The target is an N-acetyltransferase from Oscillospiraceae.

Target sequence: MSLLAYSDGRVVGRIDSAVIASRFDGSKKAYLDWICVLKSYRHKGVAQKLMGALRRALKEEGIDTLVGLTASNGEAQSFYKSVPNSIMRDTGIWIDIS

Starting minibinder: HLGVVAVDAGSVPTLRSMVQLLRDELDAMARGEEPRLDVSIFYRAPATDDPAEKRAHFERFLAENRADLAYYEALQ

In silico complex, binder last:
């Protein structure tokens, strides 16, 4: 599931998610794949609007969980902490399967 | 005024704008300029400060947006 943000007749951001079905019970989770915002539109709520729209669209599809790995920089951390019901508890890993 | 649309057949003009934005970013990076698109919260690959890896992330993102555009244009 992917969404575009636009303002003043131009694109200003994008958010991407991939839906994964559990092999155990078929329940669905979404994985946050990408989010980006045009730098000149920072602090104007673009990322928040994209995330809000994604969360609403996922809820409409009966998906109750969005998971992702968060960038460690302070701006990214502040953004994710501002998302309703976010929990930043566990550590993620990257494993190269080449 | 800030709007949000799904990536689908109804958003082809916005998706074209995204493709052009990414092309312009890659051209700017080739000239040694800083990209205007903030990807500091990106998750497709481990975070990196290496300029060549950053450019590779933008190139992959451009390829994905072109594929989306080609797919939805074919549905028109």

All structures and binding effects described here are computed, and none has been measured.

## Variant 1: L37F

Binder loop residue L37 lies against target C36, V37 and L38. Predicted binding is reduced with L37F, so the start remains the incumbent, the best design so far. The ring reaches the same residues, but binder S17, L21 and I41 each lose a contact, suggesting that its bulk disturbs the surrounding fit.

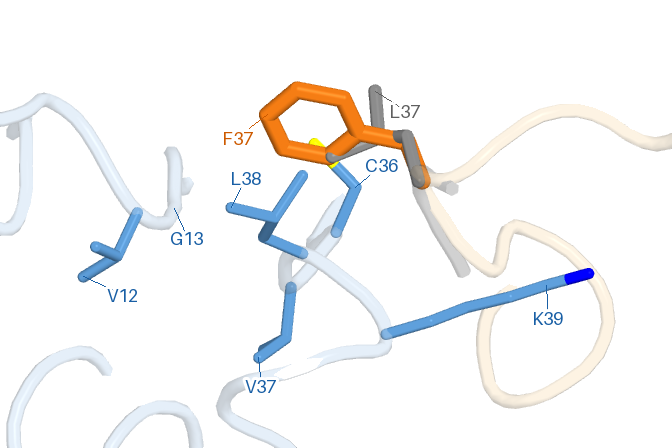
L37F near target C36, V37 and L38, with the old side chain gray, the new orange and target residues blue. In every panel, a dashed line is a polar contact in that particular model; the discussion ignores those that don't recur across predictions.

## Variant 2: L2Y, V5P

Binder loop residue L2 touches target V46 and K49, while strand residue V5 pairs with the backbone of target L4 and touches Y6. Together the mutations greatly reduce predicted binding, and the binder cannot be reliably placed. Proline lacks the amide hydrogen used in strand pairing, a plausible cause, though L2Y may contribute.

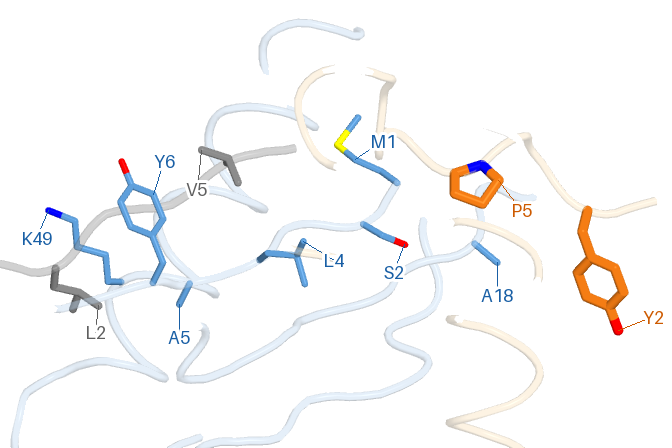
L2Y and V5P overlaid on the incumbent's pose, near target L4, Y6 and K49.

## Variant 3: R44Q

Binder loop residue R44 forms a salt bridge with target D33 and leans on W34. Predicted binding is essentially unchanged by R44Q. Glutamine hydrogen-bonds to target Y31 and D33, so the salt bridge appears replaceable. The incumbent stays.

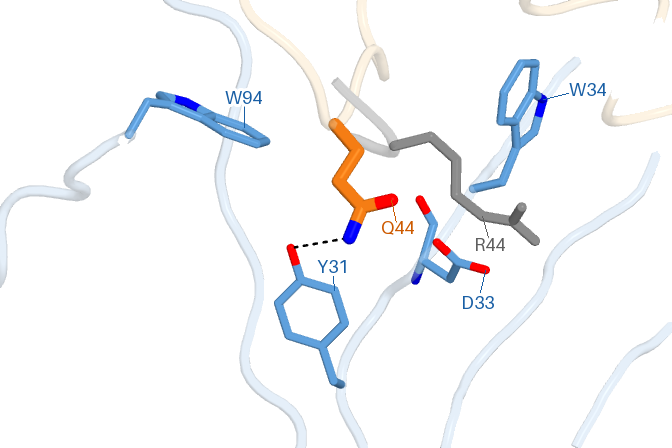
R44Q beside target Y31, D33 and W34.

## Variant 4: V5F, E34Y, Y43S

Binder V5 pairs with target L4. In the binder's loop, E34 grazes target K39, and Y43 grazes target D33, A71 and W94. The combination reduces predicted binding. F5 keeps valine's contacts, Y34 finds no steady partner and S43 meets target L32. Binder P35 loses its hydrogen bond to target K39, which may matter, but no single mutation can be blamed.

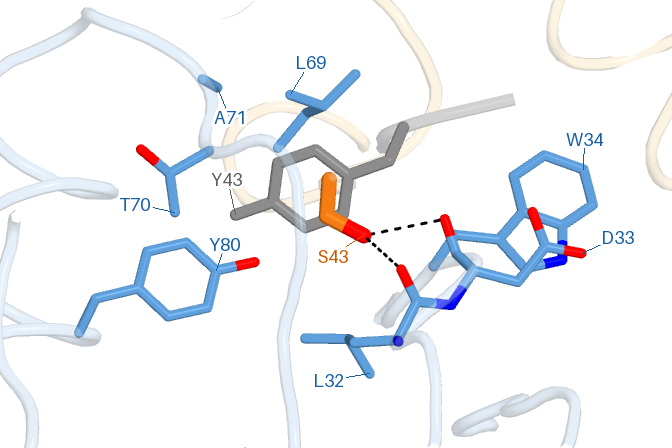
Y43S near target L32, D33 and A71.

## Variant 5: V4R, I41L

On the binder's strand, V4 nestles among target L3, A5, K49, L50 and A53. Loop residue I41 meets target I35, F79 and Y80. Predicted binding is sharply reduced, and no dependable pose emerges. Arginine probably suits a largely nonpolar site beside a lysine poorly, although its effect cannot be separated from I41L.

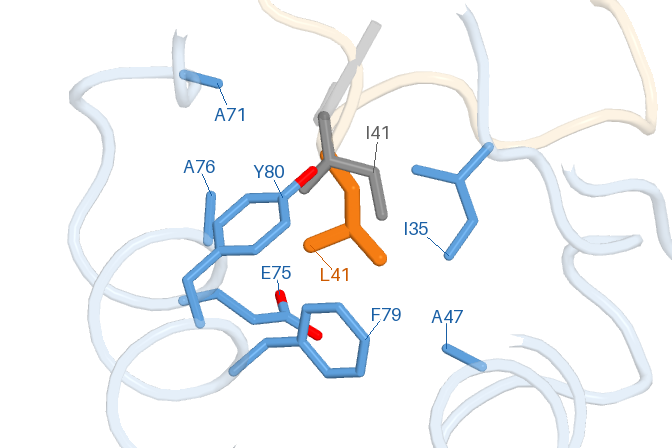
I41L among target I35, F79 and Y80.

## Variant 6: Q20R

Q20, in the binder's first helix, has no lasting contact with the target. Q20R reduces predicted binding. Arginine makes no lasting contact either, so the interface offers no explanation.

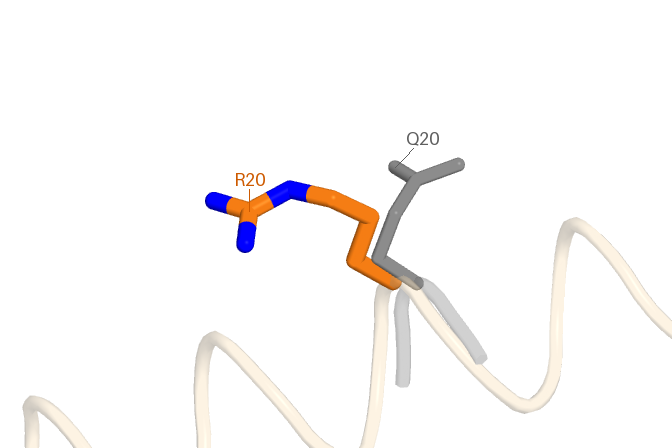
Q20R, with no target residue near enough to draw.

## Variant 7: L21M

In the same helix, L21 rests against target L38. With methionine, predicted binding is reduced. That contact survives, while others shift, including the loss of packing between binder I41 and target Y80. Branched leucine may seat the helix better than flexible methionine.

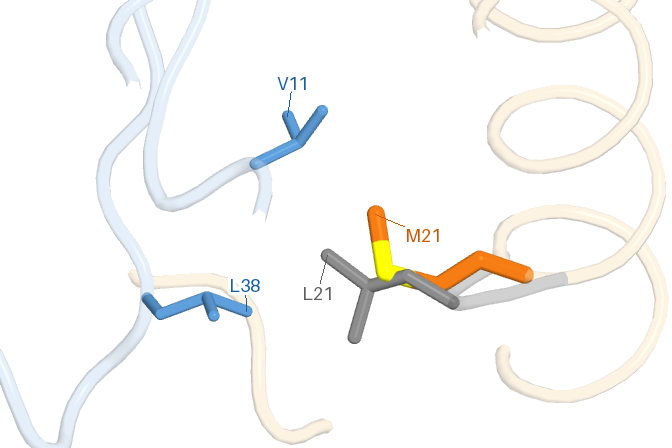
L21M near target V11 and L38.

## Variant 8: M18F, R36E

M18, in the binder's first helix, touches target L4 and V11, and loop residue R36 pairs with the backbone of target K39. Predicted binding is improved, and both mutations enter the incumbent.

F18 extends the packing to target R14 and C36. E36 keeps the backbone pairing, lies against target L38 and K39, and adds hydrogen bonds to K39 and S40. The broader ring and an acid beside a lysine could each help.

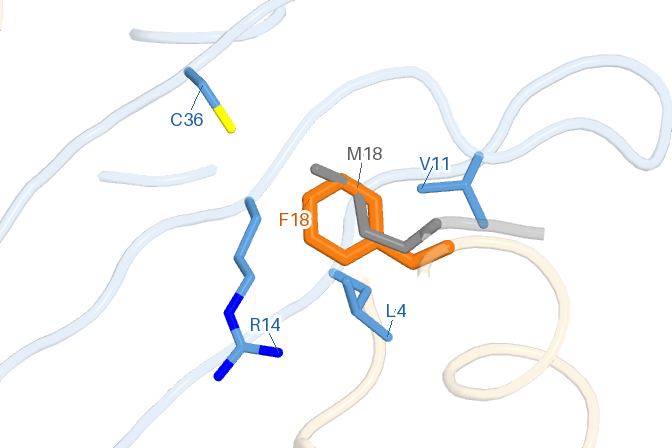
M18F among target L4, V11, R14 and C36.

## Variant 9: F61Y

F61, in the binder's second helix, sits against target W34 and C36. F61Y improves predicted binding and is carried forward. Tyrosine preserves that packing and adds a hydrogen bond to target D16. The mutation adds only a hydroxyl, so this bond is the likely source of the gain.

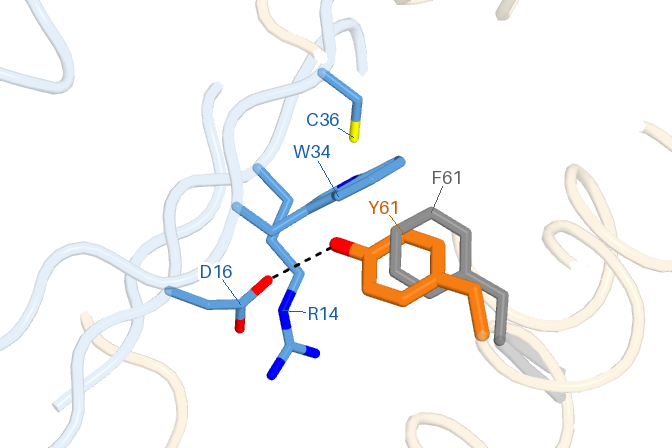
F61Y beside target R14, D16, W34 and C36.

## Variant 10: A6V, T14L, R44D

Binder strand residue A6 skims target S2 and L3, first-helix T14 touches target L4, and R44 still meets target D33 and W34. Predicted binding is improved, making this variant the incumbent.

V6 now rests on target L3, and L14 on target Y6 and V11. D44 changes partners, hydrogen-bonding to the backbone and side chains of target S72 and N73. Fuller nonpolar packing and a short acceptor suited to this polar loop are both plausible contributors.

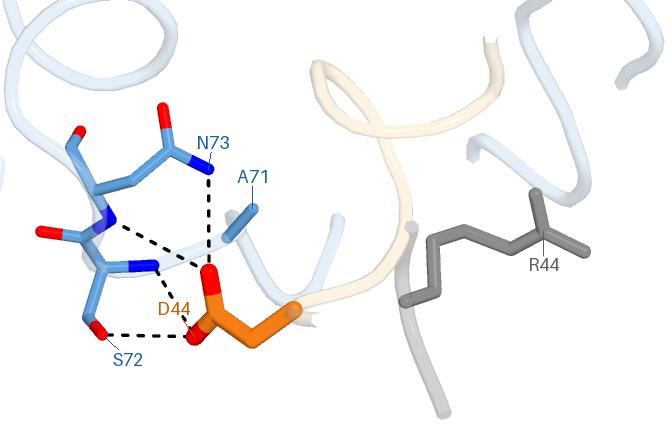
R44D near target A71, S72 and N73, with the old binder overlaid on the new pose.

## Variant 11: V5E, S17D

Binder V5 pairs with target L4 and touches Y6, while first-helix S17 only brushes target V11. Predicted binding is greatly reduced. D17 remains marginal, but E5 pairs with target Y6 instead. Binder G3 loses that pairing, and binder L2 leaves target V46 and K49. The strand appears to slip out of register, which may explain the loss.

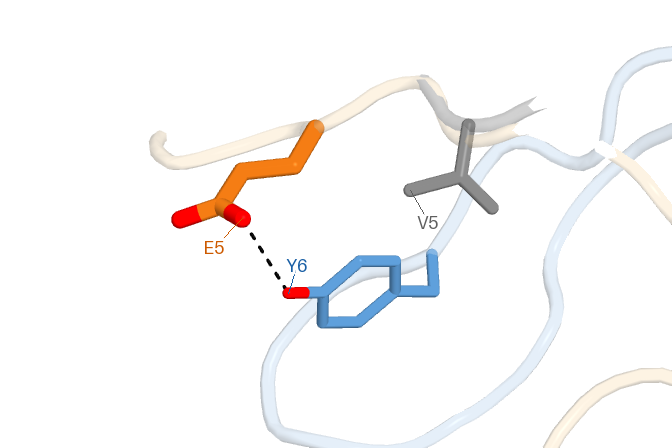
V5E beside target Y6, with the old binder overlaid on the new pose.

## Variant 12: A9V, S17D, N65T

Binder loop residue A9 has no steady partner, S17 brushes target V11, and second-helix N65 hydrogen-bonds to target R14. These mutations reduce predicted binding by a wide margin. V9 pairs with target S2 and touches L4, D17 stays peripheral, and T65 keeps the bond to target R14. The strand slips even with binder V5 intact, perhaps outweighing the added contacts.

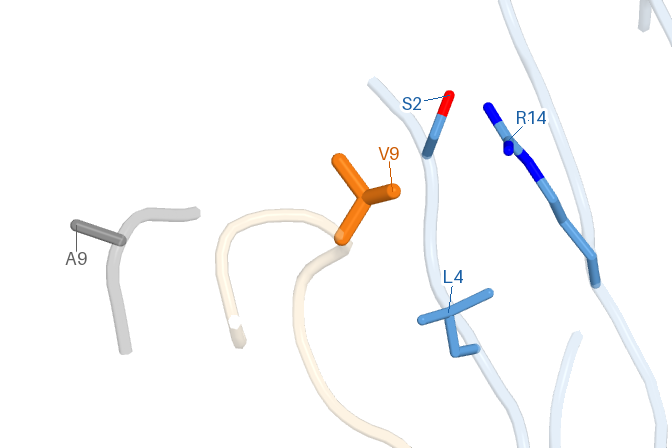
A9V near target S2, L4 and R14, with the old binder overlaid on the new pose.

## Variant 13: L15Y, I41F, F42V

First-helix L15 grazes target L4 and R14. In the binder's loop, I41 contacts target I35, F79 and Y80, and F42 contacts target D33, W34 and I35. Predicted binding is reduced.

Y15 settles against target L4 and F41 newly reaches target A47, A71 and A76, but V42 retains only target W34. Binder D44 loses a hydrogen bond to target N73, and binder D68 its salt bridge to target R14. These losses may outweigh the gains.

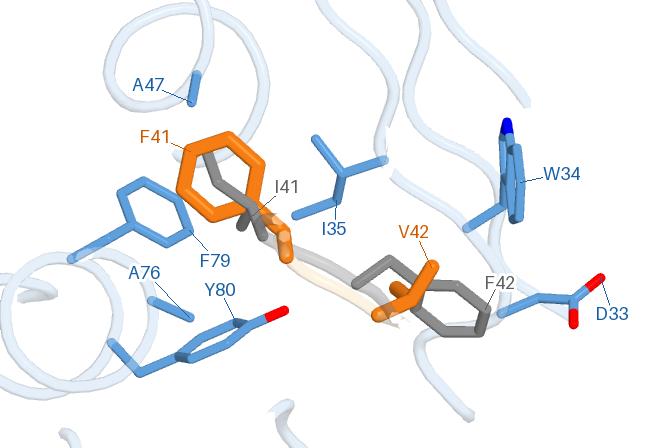
I41F and F42V near target W34, I35, F79 and Y80.

## Variant 14: L15I, F42I

Binder L15 lies at the edge of target L4 and R14, while F42 covers target D33 through I35. Predicted binding stays about level, and the incumbent is retained. I15 skims target L4, and I42 meets target L32 and W34. Position 42 therefore seems not to require an aromatic ring.

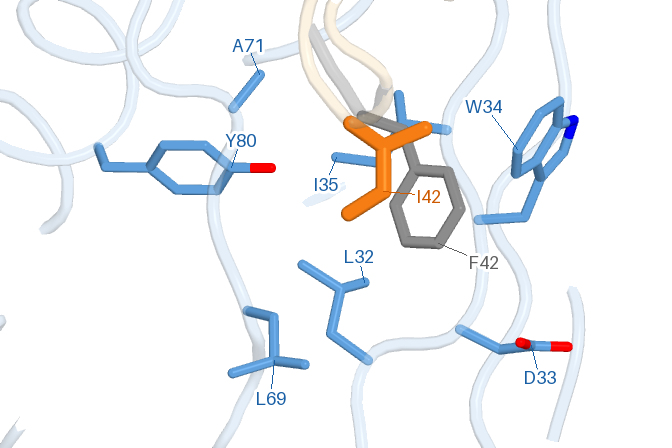
F42I beside target L32, W34 and I35.

## Variant 15: L2S

Binder L2 lies against V46 and K49 on a target helix. Serine here reduces predicted binding. It holds no steady contact, binder V4 leaves target L3 and A5, and the strand pairing shifts. This lone mutation suggests that leucine's nonpolar bulk helps anchor the strand.

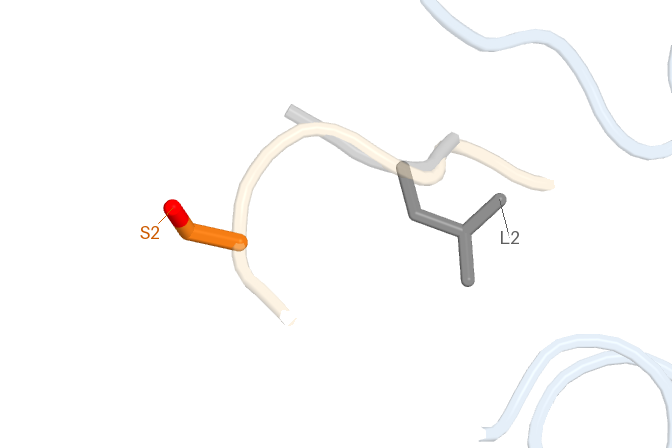
L2S, with the old binder overlaid on the new pose and no target residue near enough to draw.

## Variant 16: L21A, V39T

Binder L21 touches target L38, and loop residue V39 touches target W34. A large reduction in predicted binding follows. A21 loses hold of the target, while T39 keeps its partner. Lost packing and a hydroxyl beside tryptophan could both be costly. The strand also slips, although neither mutation lies in it.

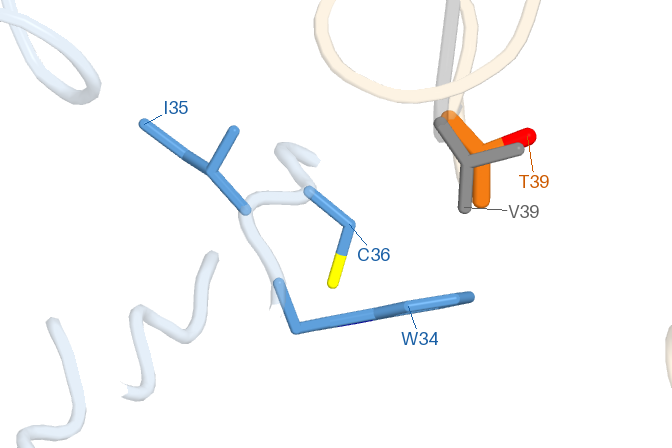
V39T near target W34, I35 and C36.

## Variant 17: V5E, A9V, S17D

Binder V5 pairs with target L4, A9 lacks a steady partner, and S17 brushes target V11. Predicted binding is reduced. E5 pairs with target Y6 in the shifted register, V9 pairs with target S2, and D17 stays marginal. The loss is smaller than with V5E and S17D alone, so A9V may partly compensate through its backbone bond.

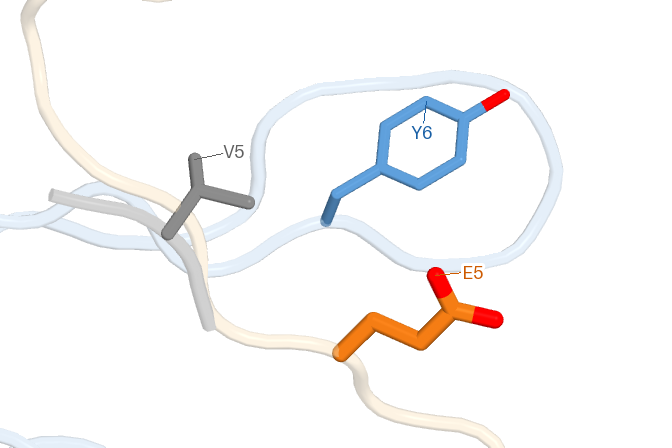
V5E near target Y6, with the old binder overlaid on the new pose.

## Variant 18: V6Y, F18Y, Y61V

Binder V6 touches target L3, and F18 touches target L4, V11 and R14. Binder Y61 hydrogen-bonds to target R14, D16 and W34. Predicted binding is strongly reduced. Both new tyrosines keep and extend the old packing, whereas V61 still touches target W34 but makes none of those bonds. Their loss is a likely cause, consistent with F61Y, though not isolated here.

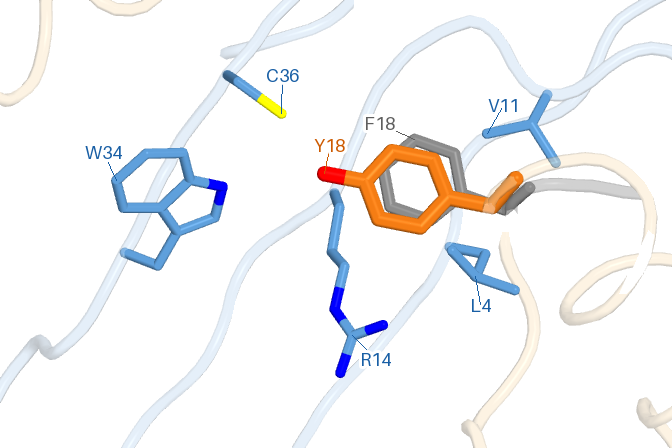
F18Y among target L4, V11, R14 and C36.

## Variant 19: F42V, H57F, N65K

Binder F42 covers target D33 through I35. In the binder's second helix, H57 has no steady partner and N65 hydrogen-bonds to target R14. The mutations leave predicted binding much reduced.

V42 meets target W34, I35 and the backbone of A71, and F57 reaches target W34. K65 forms a salt bridge with target D16 but sits near positively charged target R14, which loses its bond to binder Y61. Charge repulsion may contribute to the loss.

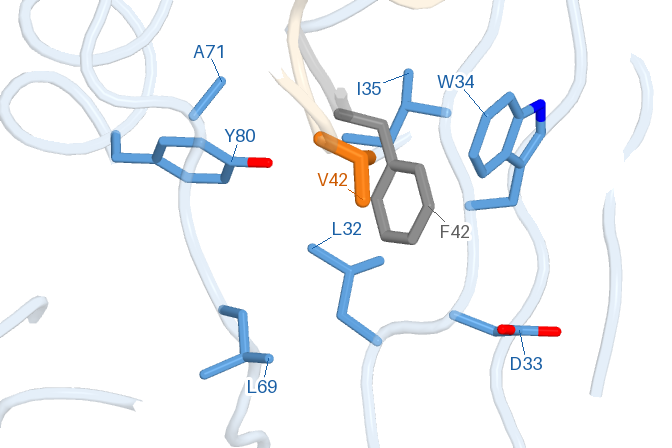
F42V near target W34, I35 and A71.

## What the predictions favor

The best design is variant 10, which carries A6V, T14L, M18F, R36E, R44D and F61Y. Its predicted binding is greatly improved over the start, and its interface is modelled with confidence.

Final sequence: HLGVVVVDAGSVPLLRSFVQLLRDELDAMARGEEPELDVSIFYDAPATDDPAEKRAHFERYLAENRADLAYYEALQ

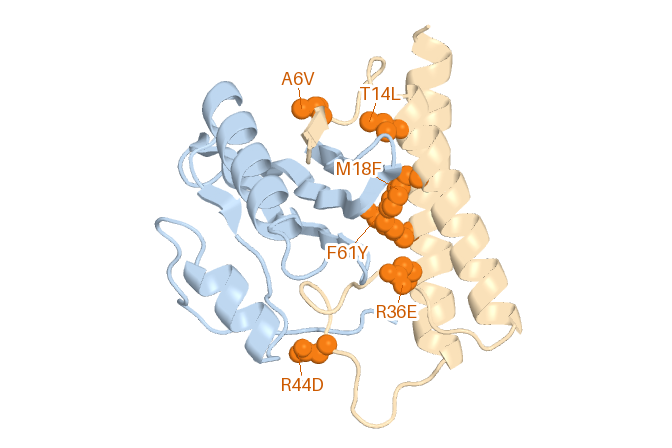
The final complex, with the target pale blue, the binder pale orange and side chains that differ from the start as orange spheres.

The predictions favor a binder whose residues 3, 5 and 7 pair with the backbones of target Y6, L4 and S2, supported by nonpolar L2, V4, V5 and V6. In the first helix, they favor hydrophobic L14, F18 and L21 against target L4, Y6, V11 and L38.

In the binder's long loop, the favored pattern is aliphatic side chains at 37, 39 and 41 and a sizeable hydrophobe at 42, covering target W34 through L38, F79 and Y80. Acidic binder residues complement these: E36 at target K39 and S40, D38 at target R42, and D44 at target S72 and N73. In the second helix, Y61 is the only individually isolated gain, combining ring packing on target W34 with a hydrogen bond to D16, while binder N65 and D68 engage target R14.

The predictions disfavor serine at binder position 2, phenylalanine at 37, methionine at 21 and, for unclear reasons, arginine at 20. Combined mutations also argue, less directly, against proline or charge in the strand, aspartate at 17, small side chains at 21 or 61, and positive charge beside target R14.